# Shaping an antibody against a frog GIY-YIG domain protein

The target, a GIY-YIG domain-containing protein from Xenopus laevis: MTLPNNQVPDINRPSRASQTQRKSSIIKGDSITHPLKGYKIPIKAYYTCNTDFVIYALKCPCGKMYIGQTSRQIKIRIREHKYSISNYDPENKKTHTPVGKHFYLHKHNSATLRWLVLEKVQLPQRGGDRKRLLLQTEARWIDRMNTVEPRGMNEAMSYKCFL

The starting binder, an antibody Fv: VH: QVQLVESGGGLVKPGGSLRLSCAASGFTFSNLYMSWVRQAPGKGLEWVGRIEPKADGGTTDYAAPVKGRFTFSRDDSKNTLYLQMSSLKTEDTALYYCTTEGPPNYGGGFYFYYWGQGTLVTVSS VL: DIQMTQSPSSLSASVGDRVTITCRASQSIDGILNWYQQKPGKAPKFLIYAANSLGGGVPSRFRGSGSGTDFTLTISSLQPEDFATYYCQQDYDDLFTFGQGTKVEIK

Here is the predicted structure of the unmutated complex.
């Protein structure tokens, strides 16, 4: 594991046990590198495993990226991804997810999953549809980062209807 | 055939301790996400806590009423989940089930698919 | 914390009746709602996940519906083996909160 260079101290940490597990799998730094084009994209705020209404990125050891969204705390969604990797069964389609399939086919295990929060979607001041904004923001990141299969791990679904 | 069998329940005085066990068979135990759920006599179901596989971090999470008093552990070589209870209170009296979590749907959360028969804990002076 | 409220607390019904049980969450839980059946002296049995998806081996007379805060379990033609207590349960926040239960009794 490389030493963290741009890590900002977290004075509002969650419980020590939970934070320790999340930090060992978190991609550290104040920016993320575009997986194909190599330029750096700044991450504008410090986020924790307890942050909700987020757009997040997953990375596998082979460098492919998945972009997702959640209205729940990110740690909950990460647990679901880890479950999907650890319990992938090619003979049982109920266990199939895009990330789980990629990790299975490339013989990656859940311990090699790395992740970060890209953006927290703010509540519109006038009480607009935060879920719709979340989906639109996810679609913009998927497009920006070129994460649709085969270049990444995202499925080519109806995400374009949010652009 | 899959099976979960709880044991270790009994009568204990307030302030006491007790260790419950849940023996699993018919599973790849090391991959199981496990929970305890309890049910006070004549009452509804209450989640107690969860333990994750060691490969996924081995994280434990507890419901507020038991946090700091209950500790989960697992022994993958014996296919066994443990619940160590301490500082027991009369409101901890319940039938304690161990259960497994089923695969989440895409963002659809977890559910409890396999259940044991339960083991009764009675906390009374 | 997310609270789950079931209605009614109990009901009496005859074999063949349509039975409807509701479950309300104190906040939106999207569709992350499960249903369980428990007969006296037995462990709970899983029925429905993700609000409307039947578990394996669950009879098609069981139907779940709803999203957001309001959810419904319907039994289209009650059978003798369906007299039990039914629980909803949310997993939106990983705290697995159950409703208080609805007892379905023979009329």
């Amino acid at each position: 594991m490389t030493l963290p260079n741009n890590q900002v101290p977290d004075i509002n940490r969650p419980s020590r046990a939970s934070q320790t597990q999340r930090k060992s799998s978190i991609i550290k730094g104040d920016s993320i590198t575009h997986p194909l084009k190599g330029y750096k994209i700044p991450i504008k705020a410090y986020y924790t495993c307890n942050t909700d209404f987020v757009i997040y990125a997953l990375k596998c050891p082979c460098g492919k990226m998945y972009i997702g969204q959640t209205s729940r705390q990110i740690k909950i969604r990460i647990r679901e991804h880890k479950y999907s990797i650890s319990n992938y069964d090619p003979e049982n389609k109920k266990t199939h997810t895009p990330v789980g399939k990629h990790f299975y086919l490339h013989k990656h295990n859940s311990a090699t999953l790395r992740w970060l929060v890209l953006e927290k979607v703010q509540l519109p001041q006038r009480g607009g549809d935060r879920k719709r904004l979340l989906l639109q923001t996810e679609a913009r990141w998927i497009d920006r980062m070129n994460t649709v299969e085969p270049r990444g791990m995202n499925e080519a679904m109806s995400y374009k209807c949010f652009l | 055939q899959v099976q979960l069998v709880e044991s270790g329940g009994g009568l204990v005085k307030p302030g006491g301790s007790l260790r419950l066990s849940c023996a699993a068979s018919g599973f790849t135990f090391s991959n199981l996400y496990m929970s305890w759920v309890r049910q006070a006599p004549g009452k509804g179901l209450e989640w107690v806590g969860r333990i994750e596989p060691k490969a996924d971090g081995g994280t434990t999470d507890y419901a507020a009423p038991v946090k700091g008093r209950f500790t989960f552990s697992r022994d993958d070589s014996k296919n066994t989940l443990y619940l160590q209870m301490s500082s027991l209170k009369t409101e901890d009296t319940a039938l304690y089930y161990c259960t497994t979590e089923g695969p989440p749907n895409y963002g659809g959360g977890f559910y409890f698919y396999y259940w044991g028969q339960g083991t009764l804990v009675t906390v009374s002076s | 914390d997310i609270q789950m409220t079931q209605s009614p607390s109990s009901l009496s019904a005859s074999v063949g009746d349509r039975v409807t049980i509701t479950c309300r969450a104190s906040q939106s839980i999207d569709g992350i709602l499960n249903w369980y059946q428990q007969k006296p002296g037995k462990a709970p049995k899983f029925l429905i996940y993700a609000a409307n998806s039947l578990g394996g081996g669950v009879p098609s007379r069981f139907r779940g519906s709803g999203s957001g805060t309001d959810f419904t379990l319907t039994i289209s033609s009650l059978q003798p083996e369906d007299f039990a207590t039914y629980y909803c349960q949310q997993d939106y926040d990983d705290l697995f909160t159950f409703g208080q239960g609805t007892k379905v009794e023979i009329k």

The site centers on the target's helical stretch from Ile76 to Asn87, flanked by Ser71, Arg72, Thr97 and Ser110. Binder residues carry H: or L: for the heavy or light chain, numbered sequentially along each, and target residues have no prefix. All structures and binding effects here are model predictions, not measurements. Each step edits the template, meaning the best design so far.

## The heavy-chain loops and the light-chain edge

Step 1 combines H:E52V, H:Y106L and L:D30F. H:Glu52 forms a salt bridge with Arg79, H:Tyr106 rests on Thr97 and Pro98, and L:Asp30 grazes Ser71 and Lys131. Carrying these edits, the binder is predicted to interact far more weakly than the template. The model cannot place it reliably, perhaps because two charges and a ring go at once.

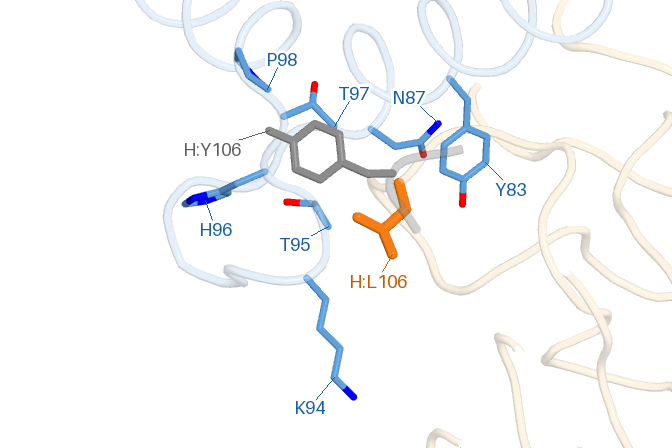
H:Y106L laid onto the template's pose near Thr97 and Pro98, with the old side chain gray, the new one orange and target residues blue. Each close-up shows one of several predicted models, with close polar atoms joined by dashes; the text goes by what most predictions agree on, which may be fewer bonds.

Step 2 tries H:L32K and H:Y106F. H:Leu32 in CDR-H1 has no lasting target contact, while H:Tyr106 in CDR-H3 lies against Thr97 and Pro98. The predicted effect on affinity is strongly beneficial, and this becomes the template.

H:Lys32 hydrogen-bonds to Asn87, and H:Phe106 nestles against Arg77, Glu80, His81 and Thr97. Without its hydroxyl, the ring may sit more comfortably along the helix, though the two edits share the credit. Elsewhere, H:Ala55 gains a backbone hydrogen bond with Ala111 and L:Asp30 a salt bridge with Lys131, while H:Glu101 and H:Gly109 lose their polar links to the helix.

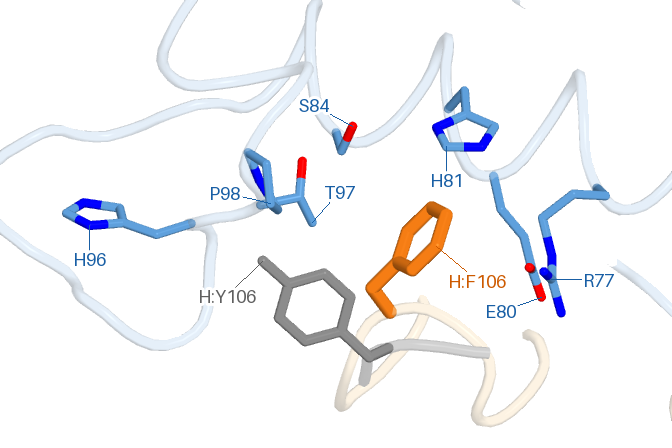
H:Y106F beside Arg77, Glu80, His81 and Thr97.

Step 3 makes L:I32Y and L:D93S. L:Ile32 leans on Arg72, and L:Asp93 just brushes Ile76. For this variant, predicted affinity declines. L:Tyr32 adds a hydrogen bond to Arg72 and L:Ser93 stays peripheral, but H:Phe106 loses Arg77 and His81, and H:Ala55 loses Ala111. Those distant losses may outweigh the local gain.

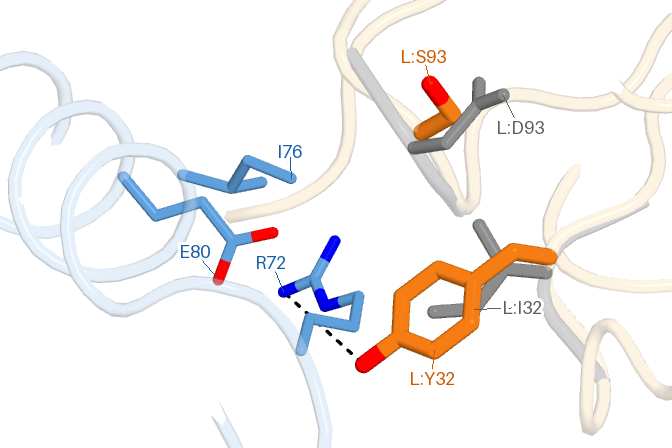
L:I32Y and L:D93S with Arg72, Ile76 and Glu80.

Step 4 brings H:Y33F, H:T59S and L:D30N. H:Tyr33 lies against Arg79 and Tyr83, H:Thr59 skims Gln21 and Arg22, and L:Asp30 pairs with Lys131. The variant is expected to engage the target far less strongly than the template. No dependable pose emerges, so it is unclear why such conservative edits cost so much.

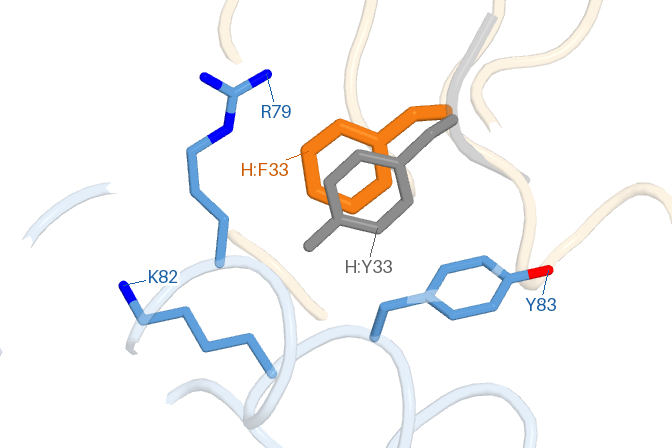
H:Y33F near Arg79, Lys82 and Tyr83.

## Around CDR-H2 and CDR-H3

Step 5 applies H:D56S, H:G57D and H:G109L. H:Asp56 hydrogen-bonds to Ser86, Ser110 and, through the backbone, Lys82. H:Gly57 grazes Gln21, and H:Gly109 grazes Arg72 and Glu80. With these edits, the modelled interaction is much weaker and the placement uncertain. Serine may be a poor substitute for the carboxylate, and replacing glycines can strain tight turns.

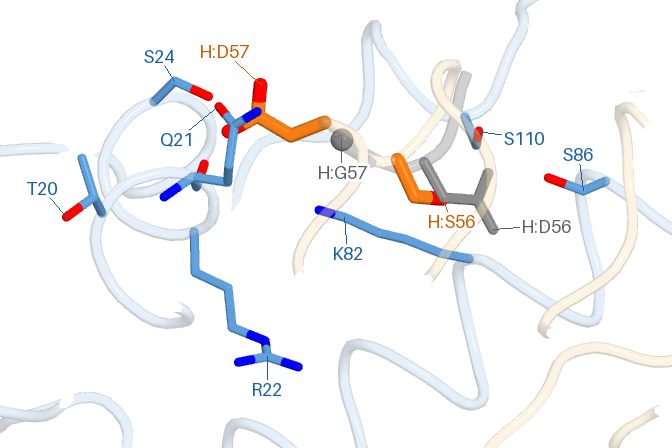
H:D56S and H:G57D laid onto the template's pose near Gln21, Lys82, Ser86 and Ser110.

Step 6 edits CDR-H3 with H:G102L, H:N105D and H:F110M. H:Gly102 brushes Tyr83, H:Asn105 has no regular partner, and H:Phe110 spans Arg79, Glu80 and Tyr83. The computed effect on affinity is detrimental. H:Leu102 and H:Asp105 add no contacts, and H:Met110 keeps only Tyr83. A flexible chain probably covers the helix less well than a flat ring.

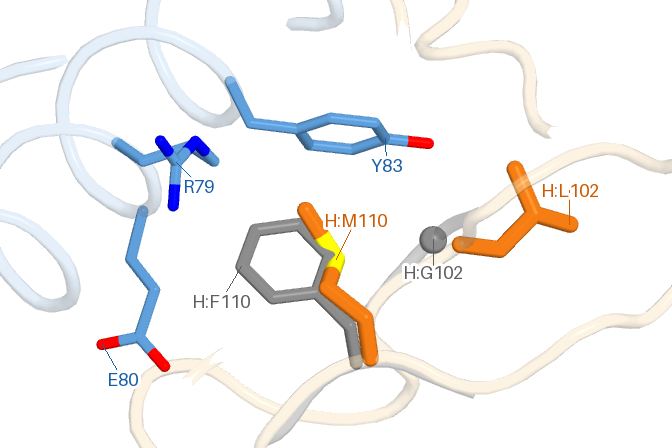
H:F110M and H:G102L beside Arg79, Glu80 and Tyr83.

Step 7 pairs H:R50Q with H:F106I. H:Arg50 sits against Arg79 despite their like charges, and H:Phe106 covers Arg77, Glu80, His81 and Thr97. Predicted affinity falls sharply, with no trustworthy pose. Any relief from repulsion may be small beside the packing supplied by a long arginine and an aromatic ring.

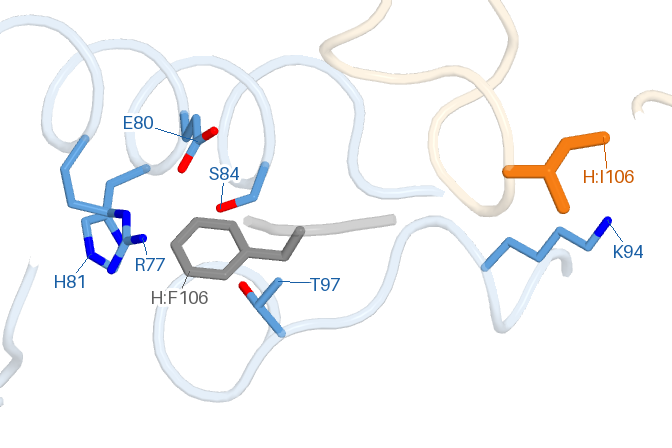
H:F106I laid onto the template's pose among Arg77, Glu80, His81 and Thr97.

Step 8 introduces H:A55T, H:D56N and H:F106D. H:Ala55 makes backbone hydrogen bonds with Ser110 and Ala111, H:Asp56 holds Lys82, Ser86 and Ser110, and H:Phe106 lies along the helix. The variant is predicted to bind far less strongly, and the model finds no settled arrangement. An aspartate near Glu80 could be repelled, but the CDR-H2 edits are equally suspect.

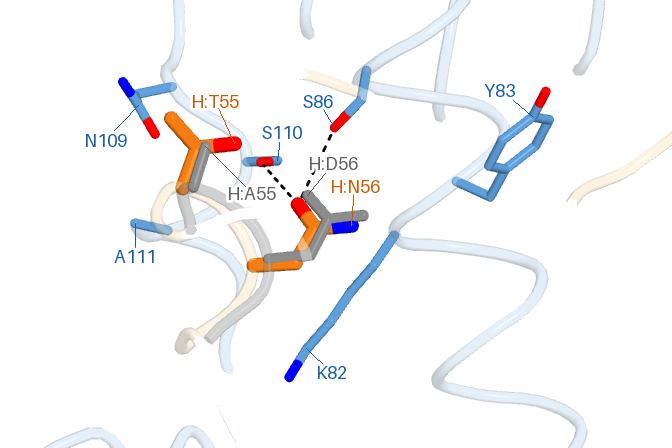
H:D56N and H:A55T near Lys82, Ser86, Ser110 and Ala111.

Step 9 tests H:N31S, H:P103Y and H:G107Q. H:Asn31 touches and hydrogen-bonds to Ser86 and Asn87, H:Pro103 rests on Tyr83, and H:Gly107 skims Arg72, Arg77 and Glu80. Carrying these edits, the binder roughly matches the template in predicted strength, so the template stays.

H:Ser31 keeps Asn87 but gives up Ser86, and H:Gln107 finds no lasting partner. H:Tyr103 contacts Tyr83 and hydrogen-bonds to Glu80, while H:Glu101 regains its salt bridge with Arg79. The gains and losses appear to cancel.

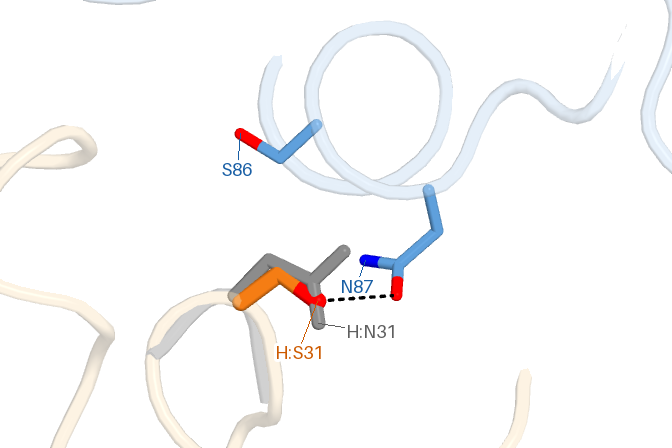
H:N31S beside Ser86 and Asn87.

## Along the helix and its flanks

Step 10 makes H:R50E and H:F110E. Both original residues touch Arg79, and H:Phe110 also covers Glu80 and Tyr83. The expected effect on affinity is severely detrimental, and the pose is unresolved. Acids look like natural partners for Arg79, but one replaces a ring beside Glu80, and both join a binder surface that already carries several carboxylates.

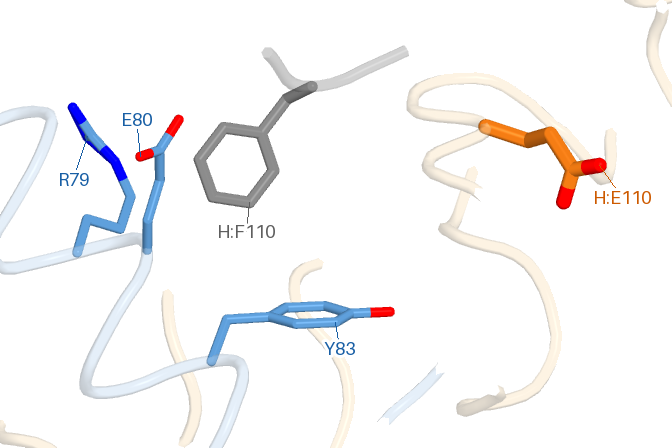
H:F110E laid onto the template's pose by Arg79, Glu80 and Tyr83.

Step 11 combines H:G57N and L:I32Q. H:Gly57 lightly touches Gln21, and L:Ile32 supports Arg72. Modelled affinity drops steeply. With no reliable complex to inspect, either a disturbed CDR-H2 turn or lost nonpolar contact with Arg72 could be responsible.

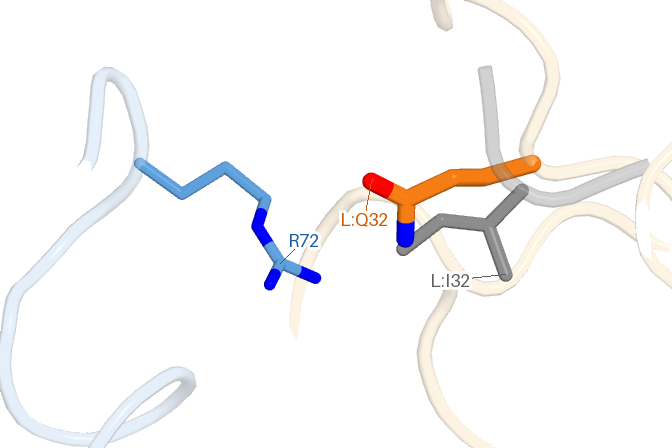
L:I32Q next to Arg72.

Step 12 tries H:G107W and H:F110W. H:Gly107 lies just within reach of Arg72, Arg77 and Glu80, while H:Phe110 presses against Arg79, Glu80 and Tyr83. The variant is computed to engage the target much less strongly. H:Trp110 keeps the same partners, but H:Trp107 makes no stable contact and H:Phe106 loses Arg77 and Glu80. The extra bulk seems to unseat the neighboring ring.

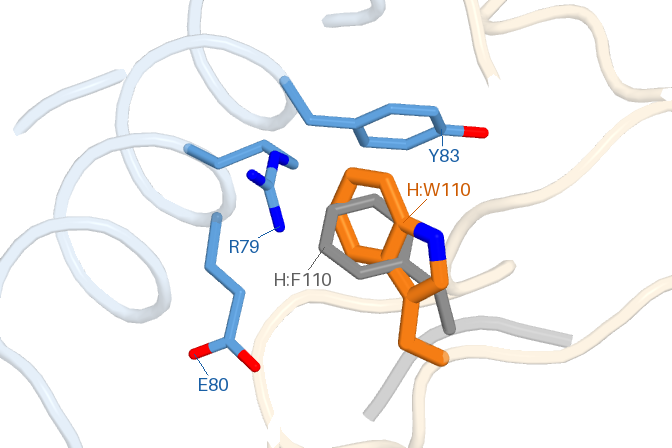
H:F110W against Arg79, Glu80 and Tyr83.

Step 13 brings H:A55Y and H:E101D. H:Ala55 meets Ser110 and Ala111 through its backbone, and H:Glu101 only grazes Tyr83 in this template. With these edits, the predicted interaction is far weaker and no clear pose forms. Tyrosine may crowd the close backbone approach, though the shorter acid could also matter.

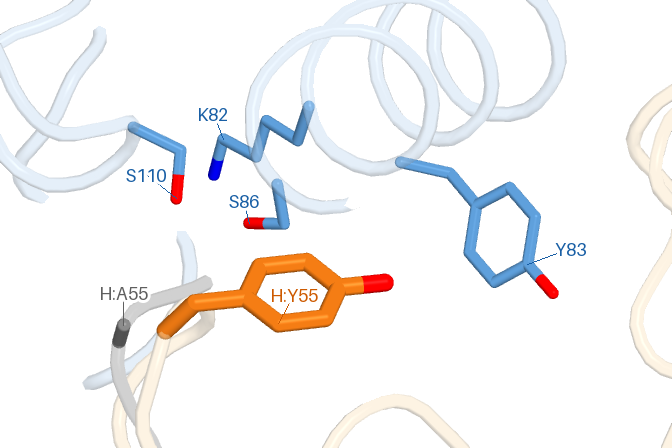
H:A55Y near Lys82, Tyr83, Ser86 and Ser110.

Step 14 applies H:Y33T, H:P103F and L:Y92R. H:Tyr33 contacts Arg79 and Tyr83, H:Pro103 sits on Tyr83, and L:Tyr92 lies against Arg72. The predicted effect on affinity is beneficial, and all three edits enter the template.

The pose shifts, leaving H:Thr33 only light contact while H:Phe103 covers Tyr83 and Ser84. L:Arg92 stays against Arg72 and hydrogen-bonds to the Ser71 backbone. H:Glu101 recovers its salt bridge with Arg79 and its backbone bond to Tyr83, although L:Asp30 loses Lys131. Shrinking one side chain while enlarging another may reseat the binder around Tyr83, but no edit can be credited alone.

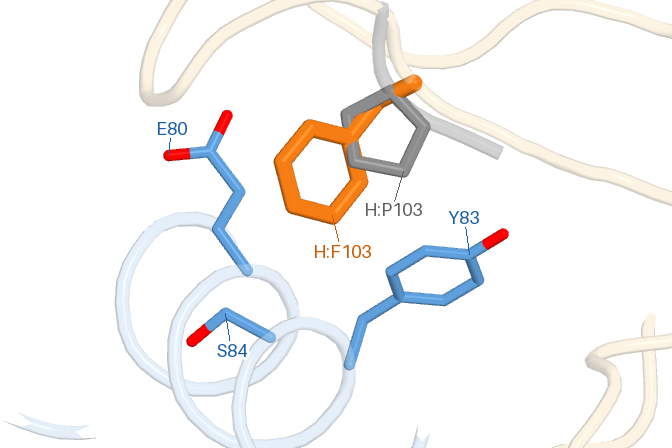
H:P103F beside Glu80, Tyr83 and Ser84.

Step 15 makes H:F103L, H:G107S and L:D94N. H:Phe103 covers Tyr83 and Ser84, H:Gly107 has a backbone hydrogen bond to Glu80, and L:Asp94 touches Ile76 and forms a salt bridge with Arg79. For this variant, expected affinity declines. In a shifted pose, H:Leu103 trades Ser84 for Glu80, H:Ser107 loses contact, and L:Asn94 offers Arg79 only a neutral hydrogen bond. Each could contribute to the loss.

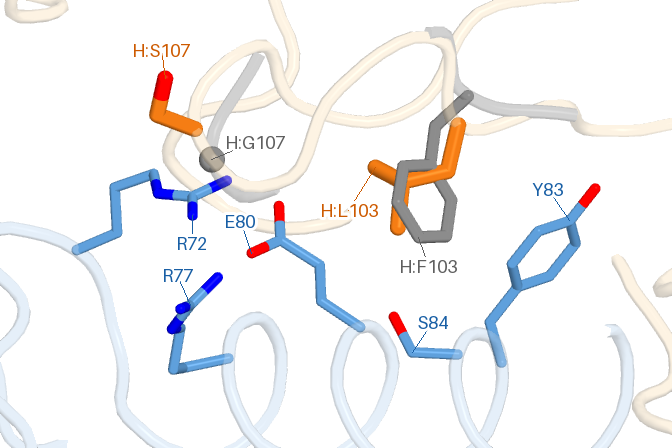
H:F103L and H:G107S near Glu80, Tyr83 and Ser84.

Step 16 revisits H:G102L and H:F110M on the current template, where H:Gly102 brushes Tyr83 and H:Phe110 spans Arg79, Glu80 and Tyr83. The variant is predicted to bind far less strongly. The binder moves, H:Leu102 remains marginal, and H:Met110 holds no consistent contact. H:Phe103 also loses Ser84, and H:Glu101 its bond to Tyr83. As in step 6, the missing ring is a likely cause, though these two edits are never separated.

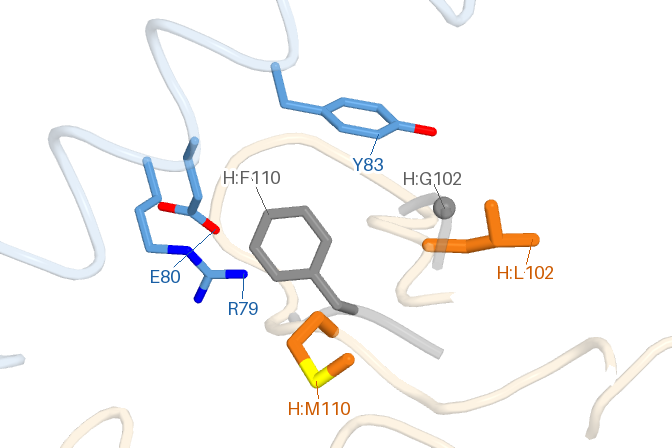
H:F110M and H:G102L with Arg79, Glu80 and Tyr83.

## What this target wants

The best design comes from step 14 and carries H:L32K, H:Y33T, H:P103F, H:Y106F and L:Y92R. It is predicted to bind far better than the start, through a confidently modelled interface.

Its sequence: VH: QVQLVESGGGLVKPGGSLRLSCAASGFTFSNKTMSWVRQAPGKGLEWVGRIEPKADGGTTDYAAPVKGRFTFSRDDSKNTLYLQMSSLKTEDTALYYCTTEGFPNFGGGFYFYYWGQGTLVTVSS VL: DIQMTQSPSSLSASVGDRVTITCRASQSIDGILNWYQQKPGKAPKFLIYAANSLGGGVPSRFRGSGSGTDFTLTISSLQPEDFATYYCQQDRDDLFTFGQGTKVEIK

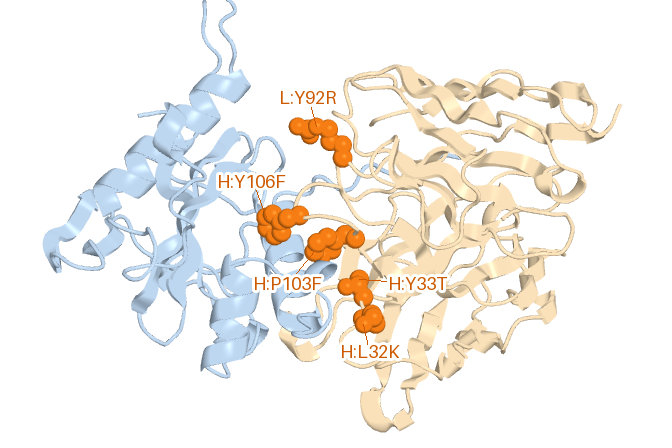
The whole final complex, with the target pale blue, the binder pale orange and side chains that differ from the start as orange spheres.

The predictions favor aromatic rings along the target helix: H:Phe103 on Tyr83 and Ser84, H:Phe106 across Arg77, Glu80, His81 and Thr97, and H:Phe110 over Arg79, Glu80 and Tyr83. Around Arg79, they favor the acids H:Glu101 and L:Asp94 as salt-bridge partners, with H:Arg50 and H:Glu52 alongside.

At one flank, the favored residues are mostly polar: H:Asn31 and H:Lys32 for Asn87, and H:Asp56 for Lys82, Ser86 and Ser110, beside a small H:Ala55. At the other, nonpolar L:Ile32 and the long side chain of L:Arg92 rest against Arg72.

The predictions discourage swapping the CDR-H3 rings for aliphatic or acidic side chains, enlarging H:Gly107, and disturbing the turn from H:Ala55 to H:Gly57. Because every step changes several residues, these preferences are inferred from combinations.